# Side-chain replacements in a nanobody against a Sphingomonadaceae transcriptional regulator

The target, a Sphingomonadaceae transcriptional regulator (possibly one domain of it): MAQDDQAPIAAHALQLALKAAGDNQSELARVCGCSQGAVWQMLNKPQPRLSHLYVLKVEQAYGIPRHLLRPDIYPRPIEAVQTDQVQAA

The starting nanobody, numbered sequentially along its chain: EVQLVESGGGLVQPGGSLRLSCVGSGRTSDIFLWGWYRQAPGQEPEFLARILTRGPINYADSVKGRFTISRDLAKSTVYLQMDYLKPEDTAVYYCNALRFFTTPEAWGQGTQVTVSS

Folding the sequences together gives this model.
């Protein structure tokens, strides 16, 4: 059985954010408005994910959708659009 | 799937210029960023430049001011303009793409750039 579907999505989205910051934890911290240590802790959790406190800042800075950064908080809007809303391959 | 094909490499004299292209095919609308890397024999791959769908362009310090990354969304193509080339720029140049979803990075096969007098 696959791991929790949300955990791989969130971990990948955090990796996207780090790549967007030039693989520089201090730069990602600046974008989030937090310490580099806080970024390090998010990356080193058993299931890495961006803290909810920084989701909107990262979405604004890099265009990573909030429902990918934290799918546990921001589910995809199913009823707002009749079409296929998830285009994950 | 996304497939990437680099082109535009070749032999050039020091001080010359080359423009590399990276053409994407497949599900290119899902791409979050495009990047350029290079690798000389016996060395680790070196990041050169990246361009996000939304957000900043990043350059490695070693090429800032000489290399320019750009993108043509309609053609699913990314370019690397390389000016004032030096012998130490000799390497295989690769483009890659990172998608929004949990899939492996896509990489091209590489294009050889040789800077030699």
């Amino acid at each position: 059985m696959a791991q929790d579907d949300q955990a791989p999505i969130a971990a990948h989205a955090l990796q996207l954010a780090l790549k967007a910051a030039g693989d520089n934890q201090s730069e990602l911290a600046r974008v989030c408005g937090c310490s580099q240590g806080a970024v390090w802790q998010m990356l080193n959790k058993p299931q890495p994910r961006l803290s909810h406190l920084y989701v909107l800042k990262v979405e604004q800075a890099y265009g990573i959708p909030r429902h990918l950064l934290r799918p546990d908080i921001y589910p995809r809007p199913i009823e707002a659009v009749q079409t296929d809303q998830v285009q994950a391959a | 799937e996304v497939q990437l094909v680099e082109s535009g490499g070749g032999l050039v004299q020091p001080g010359g210029s080359l423009r590399l292209s990276c053409v994407g095919s497949g599900r290119t609308s899902d791409i979050f960023l495009w990047g350029w890397y290079r690798q000389a024999p016996g060395q680790e791959p070196e990041f050169l430049a990246r361009i996000l769908t939304r957000g900043p362009i990043n350059y490695a310090d070693s090429v800032k001011g000489r290399f320019t990354i750009s993108r043509d969304l309609a053609k699913s193509t990314v370019y690397l303009q390389m000016d004032y080339l030096k012998p130490e720029d000799t390497a295989v140049y690769y483009c890659n793409a990172l998608r929004f979803f949990t899939t492996p990075e896509a990489w091209g096969q590489g294009t050889q750039v040789t800077v030699s007098s």

All structures and binding effects here are predicted rather than measured, and could be mistaken.

## Arg50 to Tyr and Arg54 to His

Do these replacements weaken predicted binding? Yes, greatly. The nanobody's Arg50, in CDR2, forms a salt bridge with target Asp23 and a hydrogen bond to the Lys19 backbone, while Arg54 rests on target Gly63. The variant has no reliable pose, but uncharged tyrosine cannot supply that salt bridge. The starting design remains the running best.

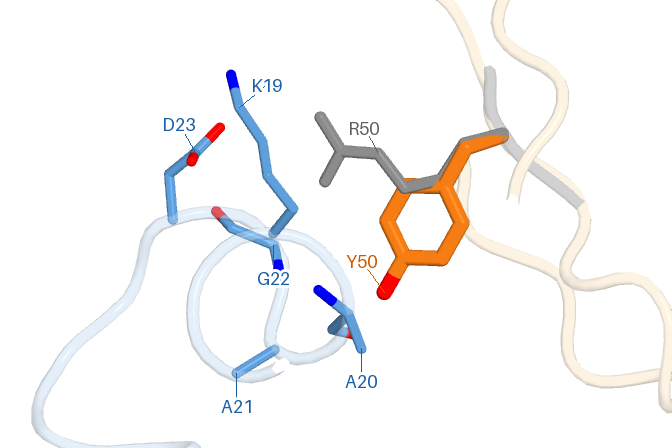
Arg50 to Tyr, overlaid on the earlier pose near target Lys19 and Asp23, with the old side chain gray, the new one orange and target residues blue. Throughout, dashed lines are the polar contacts of just the one model drawn; only those that persist from model to model count as bonds in the text.

## Leu98 to Pro and Phe101 to Trp

Is predicted binding preserved in this variant? No, it is sharply reduced. In CDR3, Leu98 lies against target Leu16 and Lys19, while Phe101 touches Leu68 and makes a backbone hydrogen bond to His12. The variant cannot be placed confidently. Proline may distort the loop, or tryptophan may be too bulky.

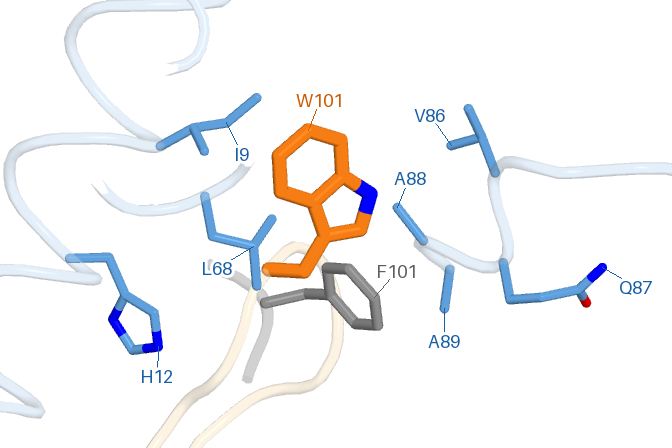
Phe101 to Trp, overlaid on the earlier pose near target His12 and Leu68.

## Leu33 to Ile and Gly55 to Ala

Does modelled binding get worse or better here? Worse, most likely. Ile33, in CDR1, only grazes the target, as leucine did. Ala55 gains contact with target Tyr62, but the nanobody's Pro56 leaves that ring and its Phe32 leaves target Ala20. The added contact seems to come at the expense of existing ones.

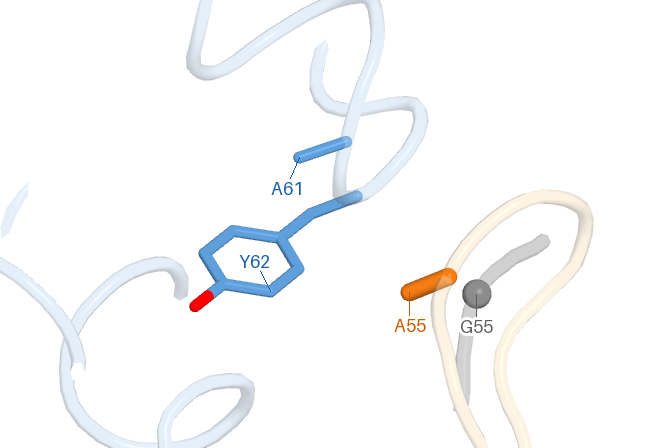
Gly55 to Ala beside target Ala61 and Tyr62.

## Asn58 to Ser and Phe101 to Pro

Is this pair expected to increase affinity? No, a large decrease is expected, and no dependable pose emerges. Asn58 only brushes the target, so suspicion falls on position 101. Proline lacks both an aromatic ring to cover target Leu68 and a backbone NH, and may disturb the hydrogen bond to His12.

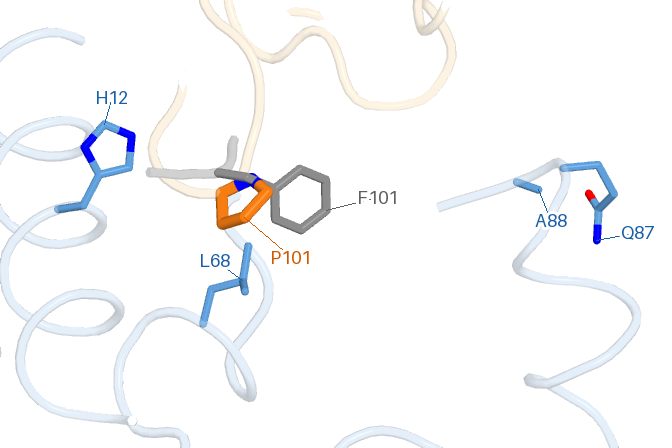
Phe101 to Pro near target His12 and Leu68.

## Thr53 to Arg and Arg54 to Val

For predicted binding, is this an upgrade or a downgrade? An upgrade. Neither residue at 53 touches the target steadily. Val54 keeps arginine's contact with target Gly63 and adds Tyr62, whose ring plausibly suits a compact nonpolar neighbor. Although the nanobody's Arg50 loses its hydrogen bond to target Lys19, both replacements enter the running best.

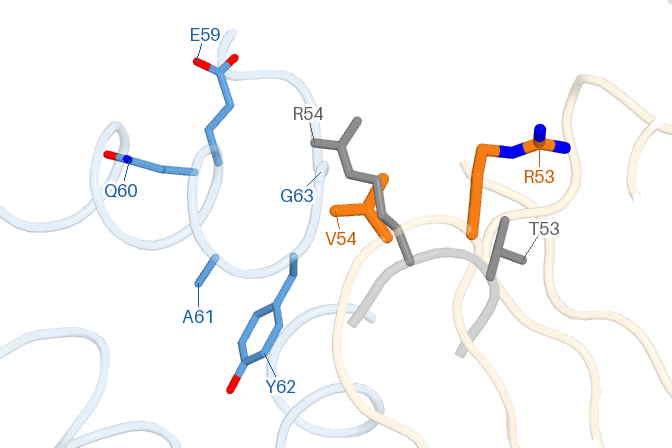
Arg54 to Val and Thr53 to Arg near target Tyr62 and Gly63.

## Leu52 to Phe and Arg99 to Asn

Which word fits the prediction: better, worse or tie? Worse, by a wide margin. Leu52 nestles against target Ala20 and Tyr62, and Arg99 bonds to His12 through its backbone. A rigid ring may not fit leucine's space, but without a trustworthy pose the cause stays open.

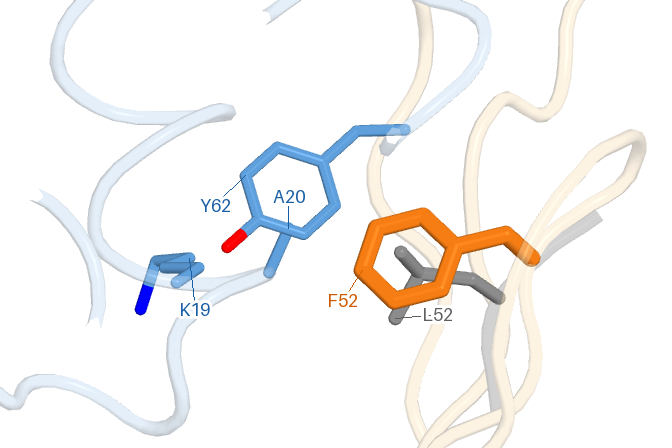
Leu52 to Phe near target Ala20 and Tyr62.

## Arg27 to Gln and Phe100 to Trp

Do these replacements weaken modelled binding? Yes, they do. Gln27, in CDR1, gives up arginine's contact with target Thr83. Trp100 keeps target Pro65 and Leu68 and reaches Ile64 too, but the nanobody's Val54 comes off Tyr62 and Gly63. The larger ring may nudge CDR2 away.

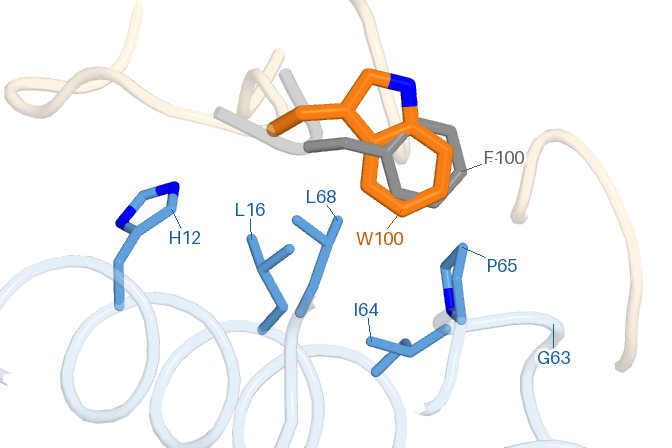
Phe100 to Trp near target Ile64, Pro65 and Leu68.

## Pro56 to Ile and Leu98 to Val

Is predicted binding preserved with this pair? Preserved and improved. Ile56 sits against target Tyr62 as proline did, while the shorter Val98 only skims Leu16. Elsewhere, the nanobody's Arg50 regains its hydrogen bond, Glu105 forms a salt bridge with target Lys19, and Thr102 reaches Ile9, though Val54 leaves Gly63. The benefit may therefore be indirect. Both replacements join the running best.

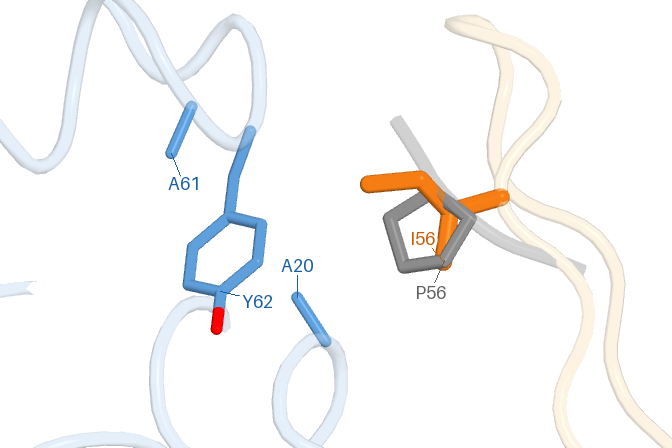
Pro56 to Ile beside target Tyr62.

## Phe100 to Val and Phe101 to Tyr

Would you expect binding to get worse or better? Worse, most likely. Tyr101 keeps phenylalanine's contacts. Val100 holds target Leu68 and gains Leu16 and a backbone hydrogen bond to His12, but loses Pro65, and the nanobody's Thr102 leaves Ile9. Valine may be too short to span this hydrophobic patch.

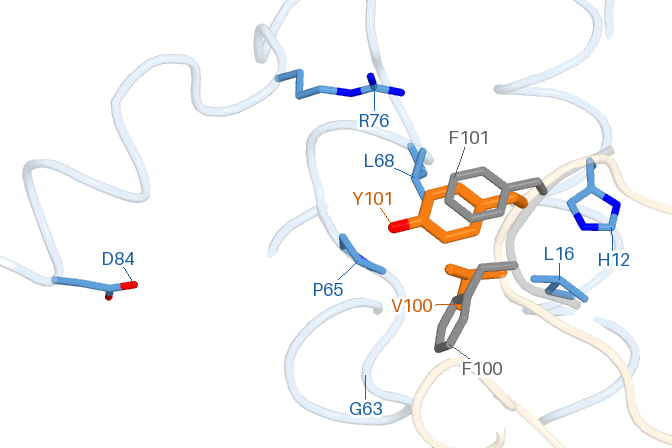
Phe100 to Val and Phe101 to Tyr near target His12, Pro65 and Leu68.

## Trp34 to Arg and Phe101 to Tyr

Is this combination expected to increase affinity? Yes, an increase is expected. Position 34, in CDR1, has no steady target contact before or after, and Tyr101 again keeps His12 and Leu68. The nanobody's Phe100 gains a backbone hydrogen bond to His12, while Thr102 leaves Ile9. These shifts do not clearly explain the gain, though the result points to Val100 as the previous trial's problem. Both replacements pass into the running best.

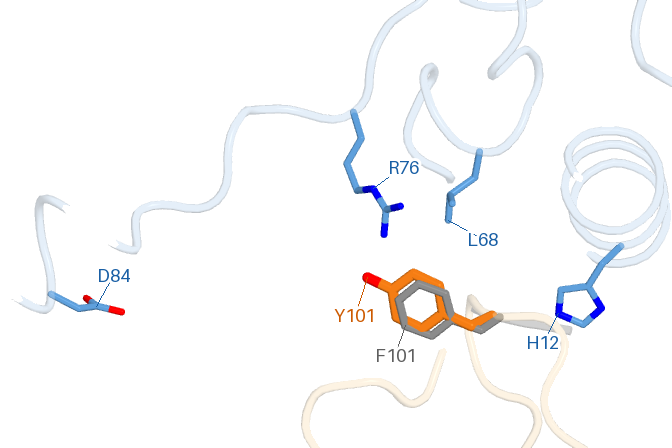
Phe101 to Tyr near target His12 and Leu68.

## Leu33 to Phe and Asn58 to Ser

Is this a predicted upgrade or downgrade? A steep downgrade. Phe33 touches target Lys19, as Leu33 now does. Asn58 has by now settled into hydrogen bonds with the backbone of target Ala20 and Gly22, and serine, probably too short, loses touch altogether. The nanobody's Arg50 and Thr102 also lose packing, and new contacts at Phe32 and Arg34 do not compensate.

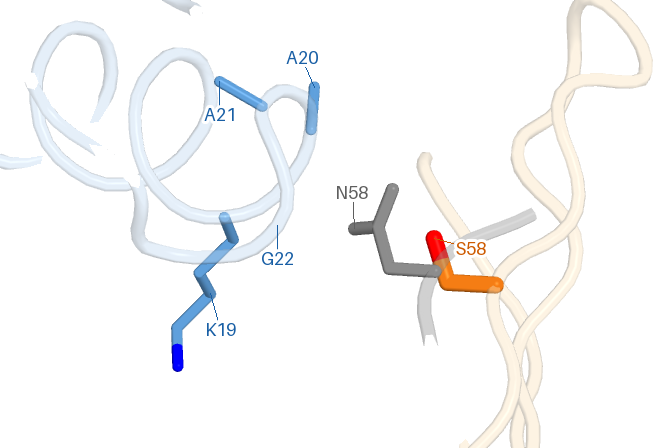
Asn58 to Ser near target Ala20 and Gly22.

## Phe32 to Met and Tyr101 to Asn

Does the prediction come out better, worse or tied? Worse. Met32 keeps target Leu16 and Ile64 but loses Ala20. Asn101 retains the backbone hydrogen bond to His12 but no longer covers Leu68. Both replacements remove an aromatic ring, and the lost nonpolar contact is a likely cost.

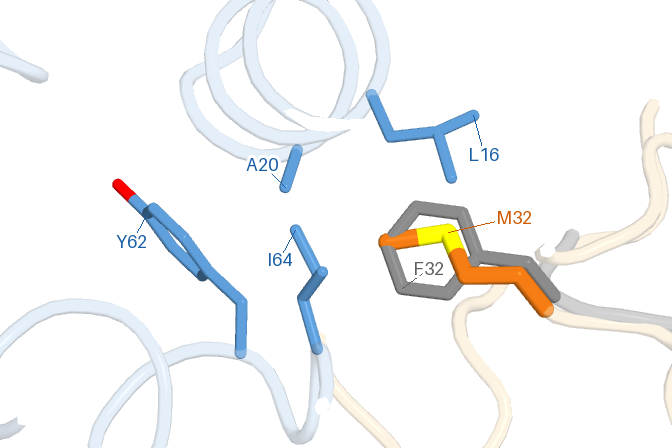
Phe32 to Met among target Leu16, Ala20, Tyr62 and Ile64.

## Leu52 to Gly and Asn58 to His

Does this pair weaken computed binding? Yes, severely. His58 preserves asparagine's hydrogen bonds and adds contact with target Ala21. Gly52, having no side chain, abandons target Ala20 and Tyr62. That gap is the likelier cause, even though the nanobody's Phe32 picks up Tyr62.

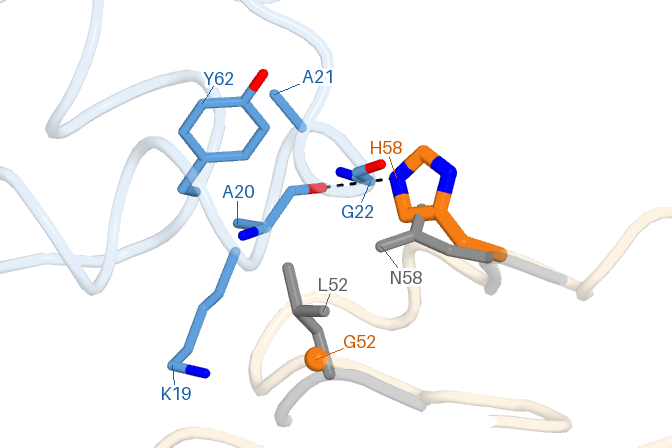
Asn58 to His and Leu52 to Gly near target Ala20, Gly22 and Tyr62.

## Arg50 to Tyr and Leu52 to Tyr

Does predicted binding survive these replacements? No, it falls heavily, and the variant finds no convincing pose. Tyr50 removes the charge that pairs with target Asp23, while Tyr52 puts a large ring where leucine fits against Ala20 and Tyr62. Either could be enough.

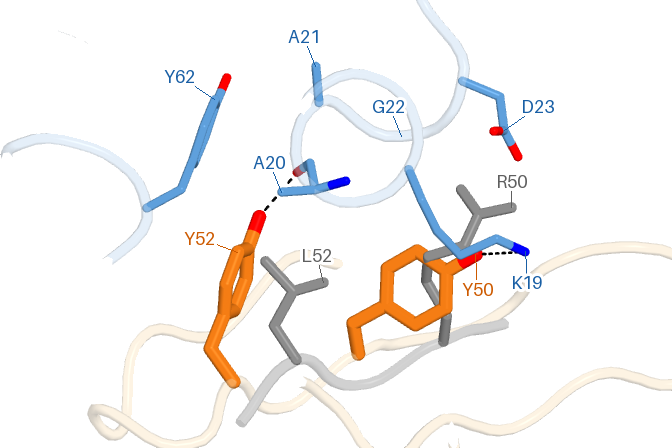
Arg50 to Tyr and Leu52 to Tyr, overlaid on the earlier pose near target Ala20, Asp23 and Tyr62.

## Asn58 to Ile and Arg99 to Phe

Is binding expected to get worse or better here? Better, most likely. Ile58 gives up asparagine's hydrogen bonds and lies against target Ala20 and Gly22, so nonpolar contact can apparently serve at this site. Phe99 keeps the hydrogen bond to target His12, which runs through the nanobody's backbone. The gain cannot be assigned to either alone, and both become part of the running best.

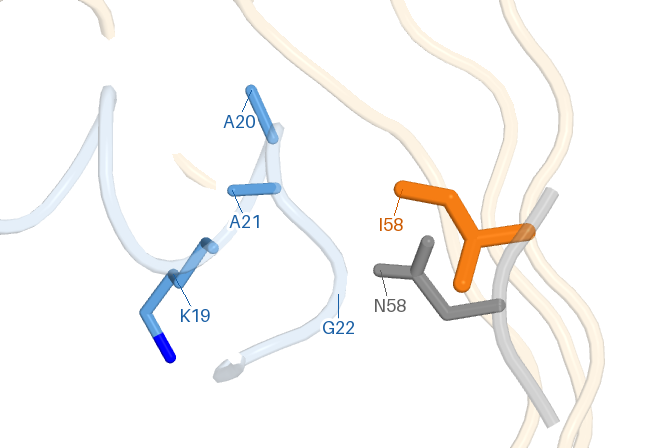
Asn58 to Ile beside target Ala20 and Gly22.

## Leu52 to Gly and Val54 to Gly

Are these replacements expected to raise affinity? No, a large drop is expected. Leu52 and Val54 both press on target Tyr62, and neither glycine keeps a steady contact. The nanobody's Ile58 also slips off target Ala20. The glycines probably strip away hydrophobic surface and loosen CDR2.

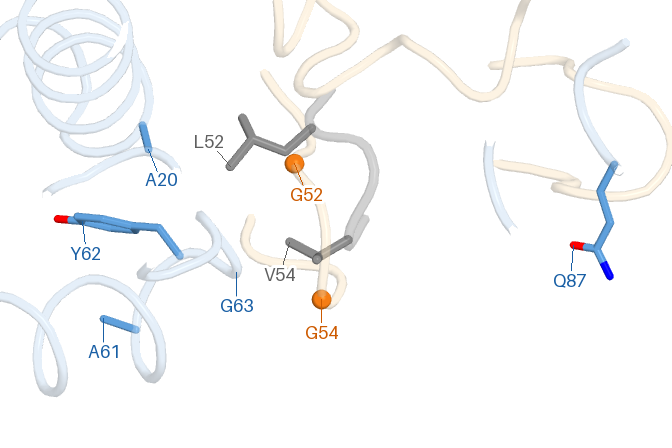
Val54 to Gly and Leu52 to Gly near target Ala20 and Tyr62.

## Arg50 to Thr and Ile56 to Val

Is modelled binding upgraded or downgraded? Strongly downgraded, with no reliable pose. Valine only trims the side chain that meets target Tyr62. Threonine is the more drastic change and the likelier cause, since it has neither arginine's reach toward the target's Lys19 backbone nor its charge for Asp23.

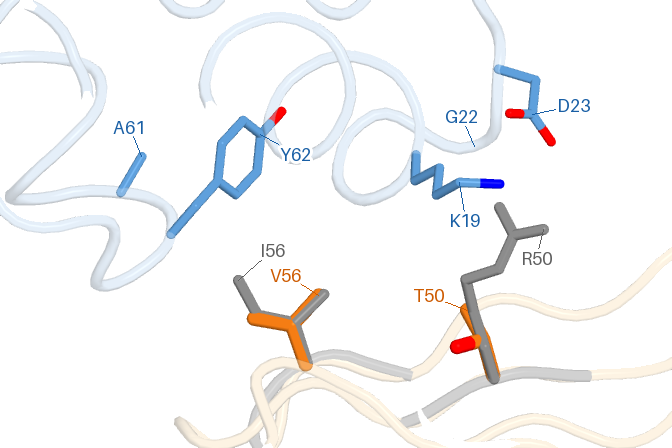
Arg50 to Thr and Ile56 to Val, overlaid on the earlier pose near target Lys19, Asp23 and Tyr62.

## Leu52 to Asn and Val54 to Lys

Would you call the prediction better, worse or a tie? Much worse. Lys54 keeps target Tyr62, adds Gly63 and hydrogen-bonds to the Gln60 backbone. Asn52, however, loses Ala20 and hardly reaches Tyr62, while the nanobody's Ile56 leaves Tyr62 and Ile58 shifts from Ala20 to Ala21. Though similar to leucine in size, polar asparagine seems a poor match for this patch.

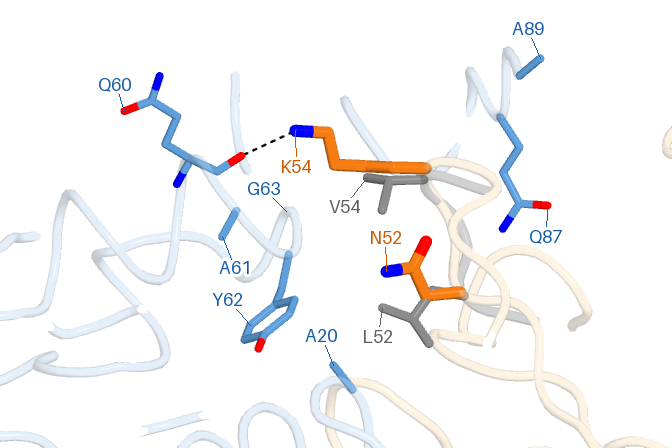
Val54 to Lys and Leu52 to Asn near target Ala20, Gln60 and Tyr62.

## Arg50 to Tyr and Tyr101 to Asn

Do these replacements weaken predicted binding? Yes, drastically, leaving no credible pose. Tyr50 cannot form the salt bridge to target Asp23, and Asn101 lacks the ring that covers Leu68. An earlier Asn101 variant still held a pose, which again casts suspicion on losing Arg50.

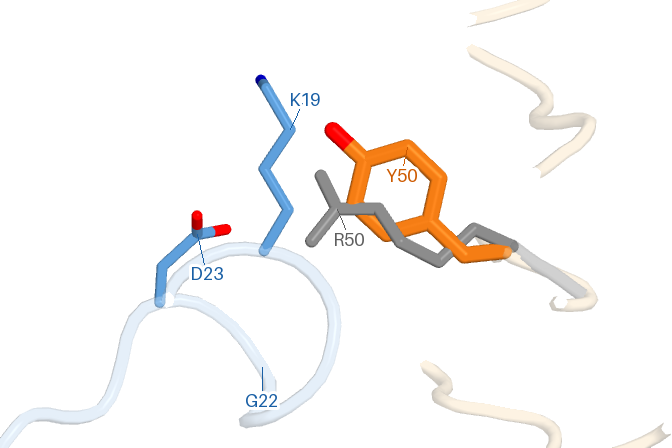
Arg50 to Tyr, overlaid on the earlier pose near target Lys19 and Asp23.

## The resulting design and what the target favors

The best design overall comes from the trial of Asn58 to Ile and Arg99 to Phe. It also carries Arg34, Arg53, Val54, Ile56, Val98 and Tyr101, has a confidently modelled interface, and is predicted to bind far better than the starting nanobody.

Its sequence: EVQLVESGGGLVQPGGSLRLSCVGSGRTSDIFLRGWYRQAPGQEPEFLARILRVGIIIYADSVKGRFTISRDLAKSTVYLQMDYLKPEDTAVYYCNAVFFYTTPEAWGQGTQVTVSS

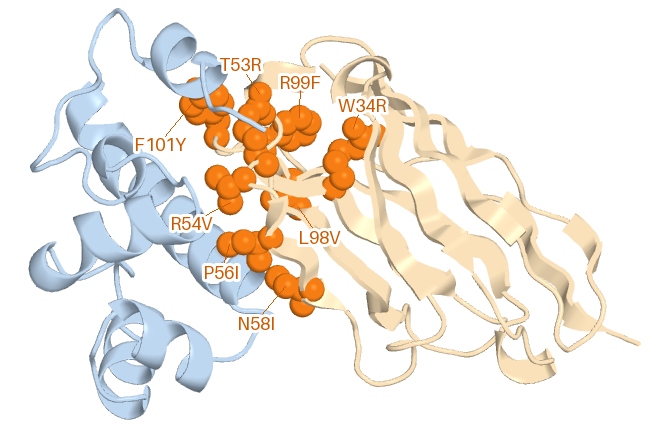
The final complex, with the target pale blue, the nanobody pale orange and side chains that differ from the start as orange spheres.

Because replacements came in pairs, preferences at single positions are inferences. The predictions most consistently favor keeping the nanobody's Arg50, which pairs with target Asp23, and Leu52, which fits against Ala20 and Tyr62. Every variant that altered either fared far worse.

Around Leu52, they favor branched nonpolar side chains: Val54 and Ile56 on target Tyr62, and Ile58 on Ala20 and Gly22. In CDR1, Phe32 covers the target's Leu16, Ala20, Tyr62 and Ile64. Target Lys19 is met by the nanobody's Leu33, Val98 and negatively charged Glu105.

In CDR3, the predictions favor Phe100 on target Pro65 and Leu68, and Phe or Tyr at 101 on Leu68. Backbone hydrogen bonds from positions 99 and 101 hold target His12, with the nanobody's Thr102 resting on His12 and Pro8.

They argue against an uncharged residue at 50, glycine or a polar or aromatic residue at 52, serine at 58, proline at 98 or 101, and either tryptophan or a small side chain at 100 or 101. A new contact is no sure gain, particularly when neighboring residues lose theirs.